Pairing a minibinder with a strand of a HIT domain protein

An exposed β-strand poses a particular chemical problem: its backbone needs hydrogen-bond partners in register, while its side chains need neighbours of the right size and polarity. On this target, a HIT domain-containing protein from Candidatus Saccharibacteria, the strand is largely hydrophobic and lies between loops rich in lysine, arginine and aspartate. The structures and changes in binding described here all came from computation, not measurement.

Target sequence: MEPMKRRFLQAGPMTRKPKNEAVYQAYKKTVKSNSCAFCGFNSESPQVVREFEHFRLTHNQFGYDIWEGCKVQEQYMIVPKRHLLSMDEMNRDERAEYIDLVCAYESDGYSLYTRSPDNITKSVPHLHTHLLKLDKKRIDMVLYLRKPHILMSR

Starting binder, 69 residues: SEKEYKKELIKEIQKILDELAKEAKKLAEKRGANFIYDSELEEIDSIEELEEIEEIGKDILRKYIKENQ

Predicted complex (target, then binder):
């Protein structure tokens, strides 16, 4: 595929509405870099929808609004209970459960996305697989009317 | 007050743009597509910038509506 940009393809943060992106960026400033929010989850955490033997199904607190040129209708994450950084760190029982979960959600119309540890856009090192159910209508246009931001790099 | 004038101007601009965006969304839906629209005008510092953004928004939305009728 050529690197041509279609109207809805982007190289930046066009996966969240600007307001949701701003909330996420503000949250990141308050979170200490040496802690893992996923490790702190338990069955009582409001983000946890279901627990399995080795994984939790969670909401994405800072979910995506747009994915692959479509609106996101429903989304979750499959998150291991153990602090794993990559898929190859899963043991035999974890791999078996993981495959069963992704197959079940694929059958229910979810697409899967897991960032490699080497992906610079992976902001949380703890392994997590995004489950994304997309609207069947493509986006013709995204129009946000807002104050331009200045991106500064030092 | 200037602050209250700005708030009333934003409300007027949002009303105009929201009506156009509603029409654009109807036309996109008729074509089996989505049109996503939002605005964050409270962060605009000056009346001049607000009027400029209003005109840009109206131009984009009216062009889309014209092209997709």
């Amino acid at each position: 595929m050529e690197p041509m940009k279609r109207r809805f393809l982007q190289a930046g943060p066009m996966t969240r509405k600007p307001k949701n992106e701003a909330v996420y960026q503000a949250y990141k400033k308050t979170v200490k870099s040496n802690s893992c929010a996923f490790c702190g989850f338990n069955s009582e955490s409001p983000q946890v929808v279901r627990e399995f033997e080795h994984f939790r199904l969670t909401h994405n607190q800072f979910g995506y609004d747009i994915w692959e040129g479509c609106k996101v209708q429903e989304q979750y994450m499959i998150v291991p209970k153990r602090h794993l950084l990559s898929m190859d760190e899963m043991n035999r029982d974890e791999r078996a459960e993981y495959i069963d979960l992704v197959c079940a959600y694929e059958s229910d119309g979810y697409s899967l996305y897991t960032r490699s540890p080497d992906n610079i856009t992976k902001s949380v090192p703890h392994l997590h697989t995004h489950l994304l159910k997309l609207d069947k209508k493509r986006i013709d246009m995204v129009l946000y009317l807002r104050k331009p931001h200045i991106l500064m790099s030092r | 007050s200037e602050k209250e004038y700005k708030k009333e101007l934003i409300k007027e601009i949002q009303k105009i743009l929201d009506e156009l965006a509603k029409e654009a969304k109807k036309l996109a839906e008729k074509r089996g597509a989505n049109f996503i629209y939002d605005s964050e005008l409270e962060e605009i510092d000056s009346i001049e910038e607000l009027e400029e953004i209003e005109e840009i928004g109206k131009d984009i939305l009216r062009k889309y509506i014209k092209e997709n009728q």

The starting binder had a strand between two helices. Its Asn34, Ile36, Asp38 and Glu40 made backbone hydrogen bonds along the target from Arg138 to Leu145, while Phe35, Tyr37 and the second helix covered the target's Met141, Leu143 and Leu145. Salt bridges ringed this core. A script chose the mutations, applying each set to the running best.

The first design, R31A+F35W+I36Q+E40F, was far inferior to the start by the score, and no binding mode could be placed with confidence. It removed the binder's salt bridges from Arg31 to Asp140 and from Glu40 to Arg146, enlarged Phe35, and put a polar amide where Ile36 had nestled against the target's Ile66, Ile139 and Val142. Any of these could have contributed.

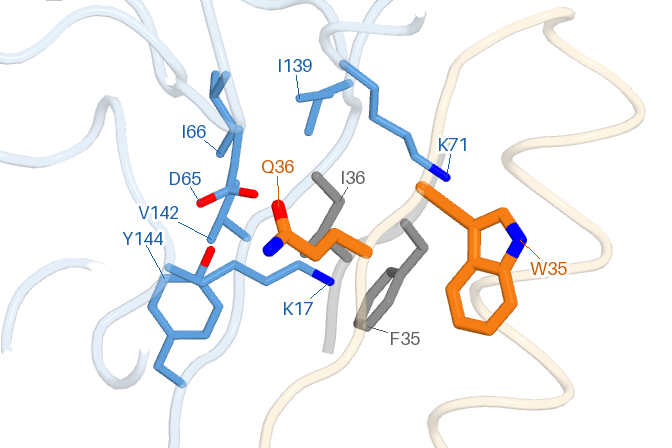
I36Q and F35W overlaid on the earlier pose near target Ile66, Ile139 and Tyr144, with old side chains gray, new ones orange and target residues blue. Throughout, dashed lines are the polar contacts of just the one model drawn; the discussion ignores those that don't recur across predictions.

With R31I+I36E+Y37R+Y64V, the result by the score was also far inferior, and the docking was uncertain. Charges replaced the binder's Ile36 and Tyr37, both of which had lain against hydrophobic target residues, and the side chains that had bonded to the target's Asp140 were gone. Burying charge is costly, although these mutations were not tested separately.

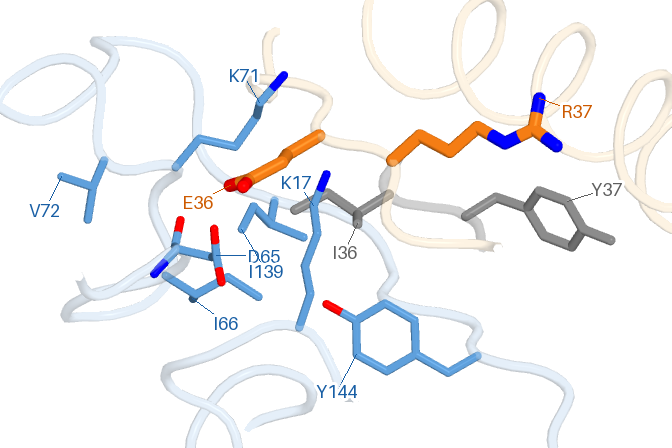
I36E and Y37R overlaid on the earlier pose, with target Ile66, Lys71, Ile139 and Tyr144.

E55Q alone proved far inferior by the score. The binder's Glu55, on the second helix, had no consistent contact with the target, yet the variant had no reliable pose. The contacts do not explain this. The starting pose may have been marginal, a reason for caution in interpreting its other losses.

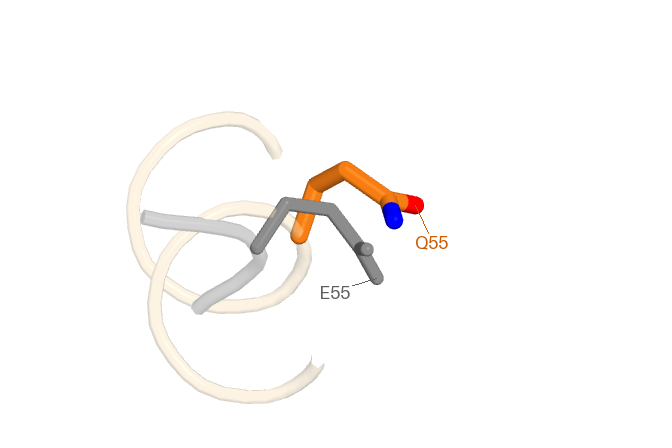
E55Q overlaid on the earlier pose, with no target residue near enough to draw.

The N34Y design came out far inferior to the running best by the score. The binder's Asn34 had fitted among the target's Lys71, Lys137 and Ile139, hydrogen bonding to Asp135 and the Lys137 backbone. With tyrosine, the binder's position became uncertain; a compact amide may suit this polar corner better than a large ring.

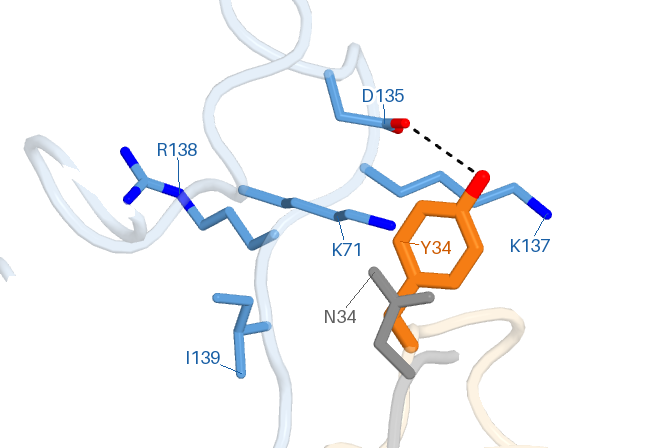
N34Y beside target Lys71, Asp135, Lys137 and Ile139.

For D38S, the verdict by the score was far inferior, again without a dependable complex. The binder's Asp38 had formed a salt bridge with the target's Lys19 and rested against Tyr144. Serine can make the same backbone bonds but lacks the charge, so the missing ion pair is a plausible cause.

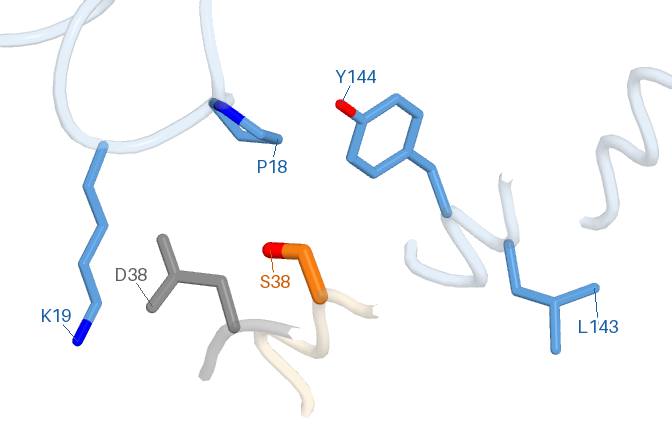
D38S with target Pro18, Lys19, Leu143 and Tyr144.

L17F+E29V+F35V+I44V was likewise far inferior by the score and did not dock convincingly. The binder's Leu17 and Glu29 had only grazed the target, whereas Phe35 had covered Met141 and Leu143, and Ile44 had leaned on Lys147. Shrinking Phe35 may have exposed the hydrophobic strand, but its effect was not isolated.

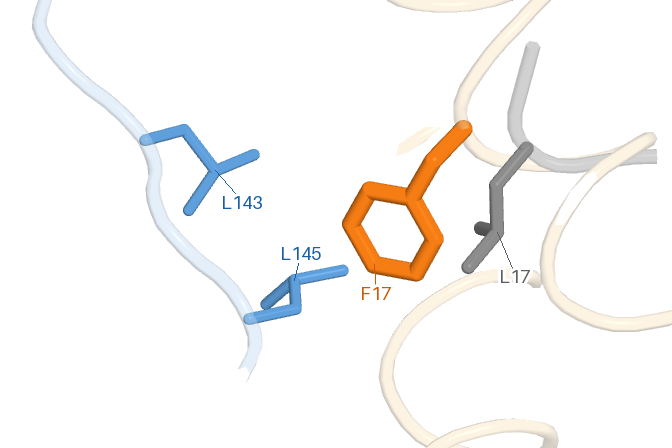
L17F overlaid on the earlier pose near target Leu143 and Leu145.

The combination R31D+I53R+I60N+L61T was inferior by the score, though less drastically. The binder's Asp31 found the target's Arg138 but sat near the like charge of Asp140. Arg53 exchanged packing on the target's Leu145 for a hydrogen bond to its backbone, Asn60 moved from Leu143 to Met141, and Thr61 scarcely reached Leu143. The binder's Tyr37 also lost both leucines. The new polar contacts apparently could not repay the lost hydrophobic cover.

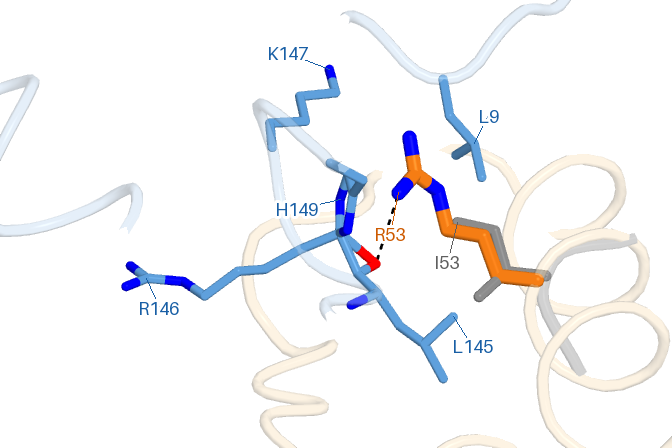
I53R near target Leu145, Arg146 and Lys147, with the old binder overlaid on the new pose.

E40L was superior by the score and became the running best. The binder's Glu40 had lain against the target's Lys19 and made a salt bridge with Arg146. Leucine kept the backbone bond to Leu145 and settled on Pro18, while the binder's Asp38 gained contact with Lys17 and Pro18. Covering the proline ring seems to have been worth more than the ion pair, which water would compete for.

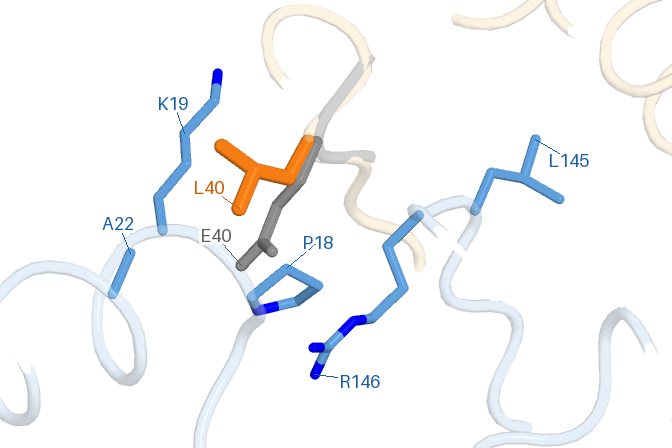
E40L among target Pro18, Lys19, Ala22 and Arg146, with the old binder overlaid on the new pose.

A33E+I53Y, added to the Leu40 design, was superior by the score and was carried forward. Where Ile53 had touched only the target's Leu145, tyrosine spread across Leu145, Arg146 and Ile150. In the binder's loop, Glu33 replaced a glancing alanine and paired with the target's Arg138, despite lying close to Asp140. The binder's Ile44 contact with Lys147 and Glu52 salt bridge with Arg7 were lost. Either mutation, or both, could account for the gain.

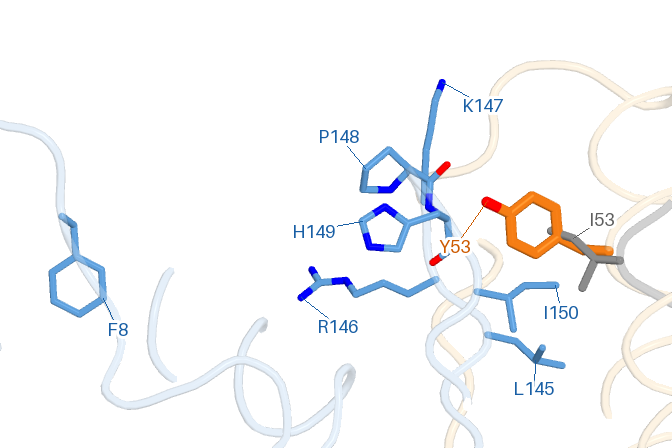
I53Y with target Leu145, Arg146, Lys147 and Ile150.

Q14E was about level by the score and was not kept. On the binder's first helix, glutamate turned a faint contact with the target's Lys19 into a salt bridge, but Glu33 lost its hold on Arg138. One ion pair may simply have offset the other.

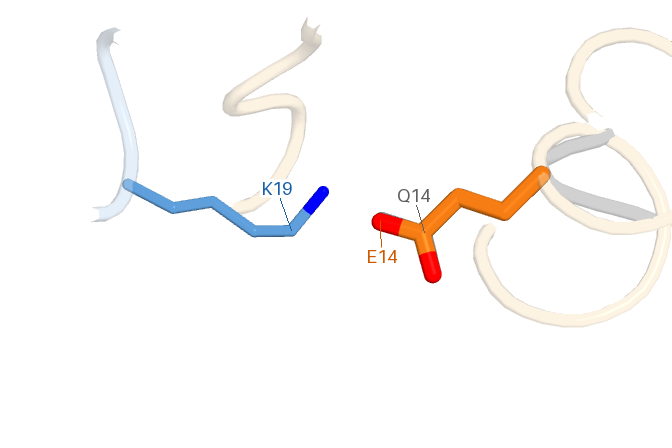
Q14E and target Lys19.

By the score, L40Y+G57M was far inferior, with no trustworthy pose. The binder's Leu40 had been seated against the target's Pro18 and Arg146, and Gly57 had just brushed Leu145. Both mutations added bulk, so crowding at either place is possible.

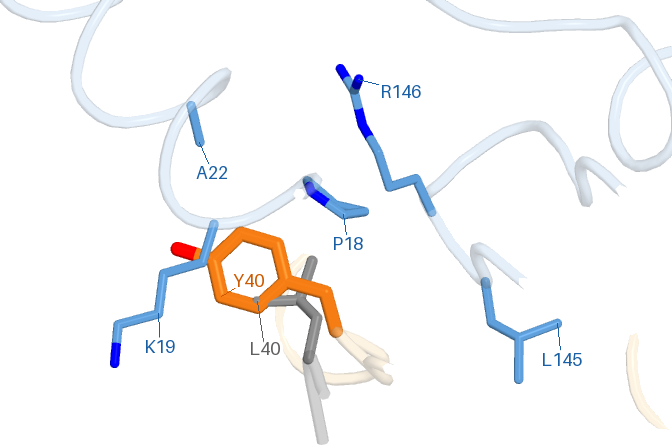
L40Y near target Pro18, Lys19, Ala22 and Arg146.

Q14E+I16E+E29D+E43P emerged superior by the score and took over as the running best. The binder's Glu14 paired with the target's Lys19, and Asp29 made a salt bridge with Lys137 that the longer glutamate had not. Position 16 remained away from the interface. Pro43 gave up a salt bridge with Arg146 and only skimmed Lys147, but may have stiffened its loop. The binder's Leu17 gained packing on Leu145 and Tyr53 a hydrogen bond to the Arg146 backbone, while Ile36 lost Val142. Since Q14E alone had made no clear difference, the gain probably required at least one of the others.

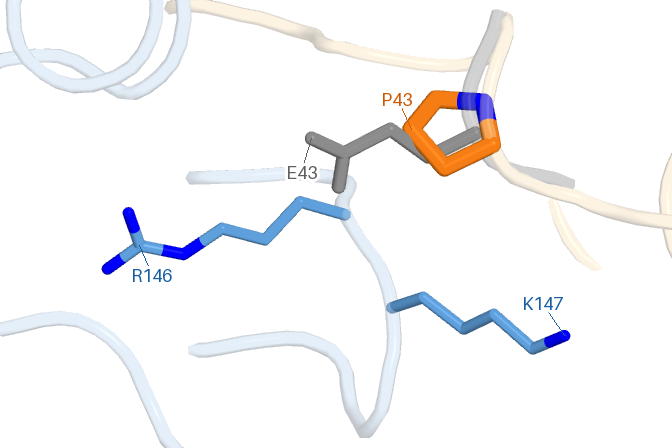
E43P beside target Arg146 and Lys147.

E33F left the design essentially unchanged by the score, so Glu33 stayed. Phenylalanine removed the like-charge approach to the target's Asp140 and lay against both it and Arg138, and the binder's Ile36 regained Val142. That such different side chains performed alike suggests a tolerant position.

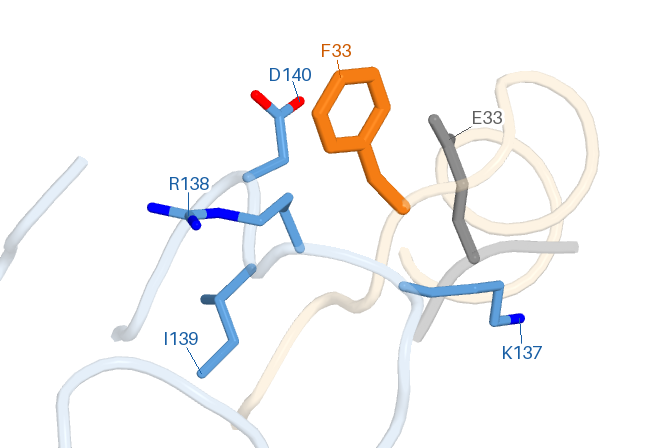
E33F with target Lys137, Arg138, Ile139 and Asp140.

The design E33S+S39I+L40E+Y53I was far inferior by the score. The binder's Ser33 made only fleeting contacts, and Ile39 packed on the target's Leu145 at the expense of serine's hydrogen bonds to Lys19. Glu40 kept its backbone bond but lost leucine's packing on Pro18, Lys19 and Ala22, and Ile53 retained only Leu145. The Glu14 salt bridge with Lys19 also disappeared. Much of the grip around that lysine had thus gone together, which probably mattered.

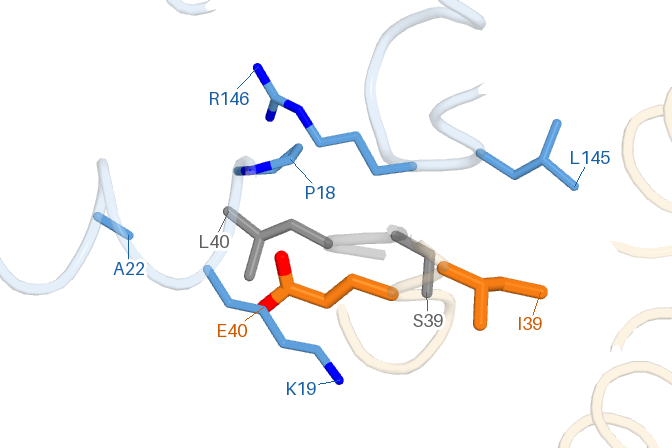
L40E and S39I near target Pro18, Lys19, Ala22 and Leu145.

N34Y+Y37W+Y53F+I60Y also ranked far inferior by the score, and the pose shifted. The binder's Tyr34 made backbone bonds to the target's Asp140 and Met141, where asparagine had paired with Arg138 and Asp140. Trp37 still covered Leu143 and Leu145, but Phe53 lacked the hydrogen bond to the Arg146 backbone, and Tyr60 traded Met152 for His149 and Leu151. The binder's Arg31 lost its salt bridge with Asp140. The added bulk may have pushed the strand out of register.

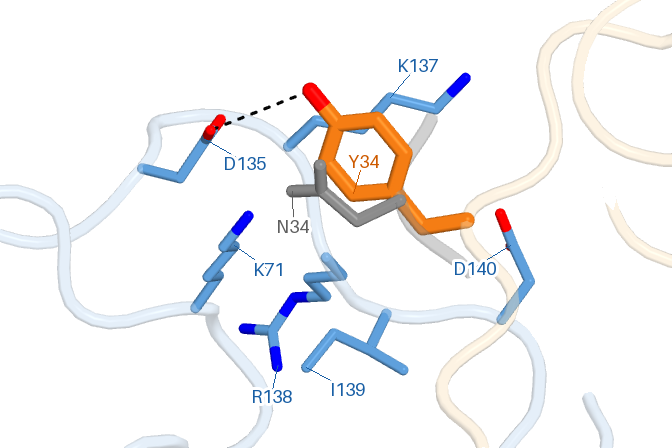
N34Y with target Lys71, Asp135, Lys137, Arg138 and Asp140.

Compared with the running best, N34Y+L40E was far inferior by the score. Here the binder's Tyr34 kept the backbone pairing and bonded to the target's Asp135, but lost the hydrogen bond to the Lys137 backbone. Glu40 still touched Pro18 and Ala22, though not Lys19. The binder's Ile36 lost Lys71, and Tyr64 lost Arg154. These modest changes do not fully explain so large a drop, but its direction agreed with the single-mutation comparisons at both positions.

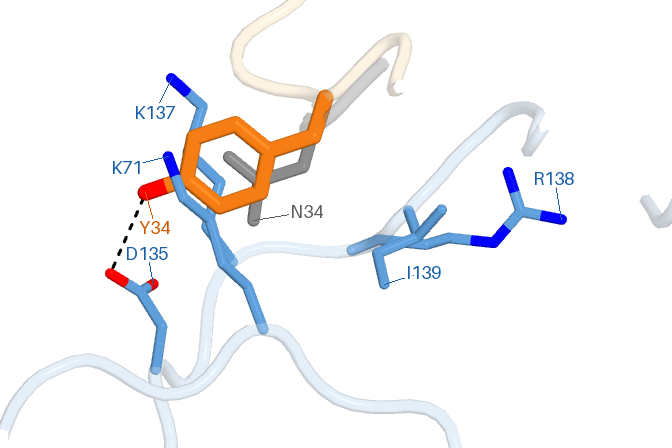
N34Y among target Lys71, Asp135, Lys137 and Ile139.

The best design overall carried Q14E+I16E+E29D+A33E+E40L+E43P+I53Y. It was far superior to the start by the score, and its interface was predicted with confidence.

Final binder: SEKEYKKELIKEIEKELDELAKEAKKLADKRGENFIYDSLLEPIDSIEELEEYEEIGKDILRKYIKENQ

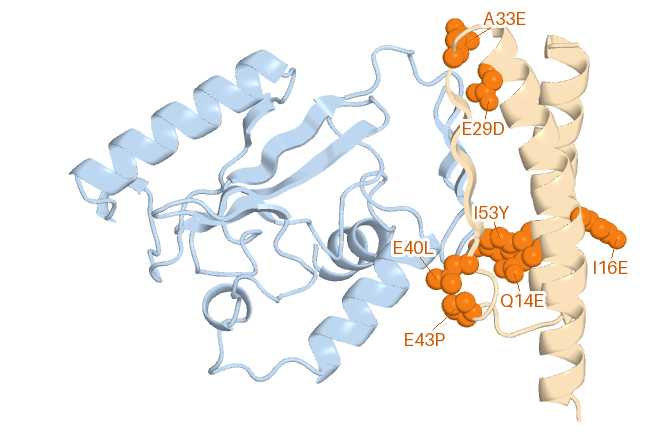
The final complex, with the target pale blue, the binder pale orange and side chains that differ from the start as orange spheres.

For this target, the predictions favor a binder strand paired in register from Arg138 to Leu145. Along that binder strand, single mutations support a compact amide at 34, aspartate at 38 facing the target's Lys19, and leucine at 40 over Pro18 and Ala22. Evidence from combined mutations, which is less certain, favors isoleucine at 36 against the target's Ile66 and Ile139, serine at 39, and aromatic rings at 35 and 37 over Met141, Leu143 and Leu145. On the binder's second helix, it supports tyrosine at 53 reaching Ile150 and aliphatic residues at 60 and 61 on Leu143.

At the rim, the best model places the binder's Arg31 and Tyr64 against Asp140, and acids at 14, 29 and 45 against Lys19, Lys137 and Lys147, although an extra salt bridge did not by itself guarantee better predicted binding. The predictions argue against tyrosine at binder position 34, glutamate at 40 and loss of the charge at 38, and more tentatively against large rings at 40 or polar side chains over the target's hydrophobic strand.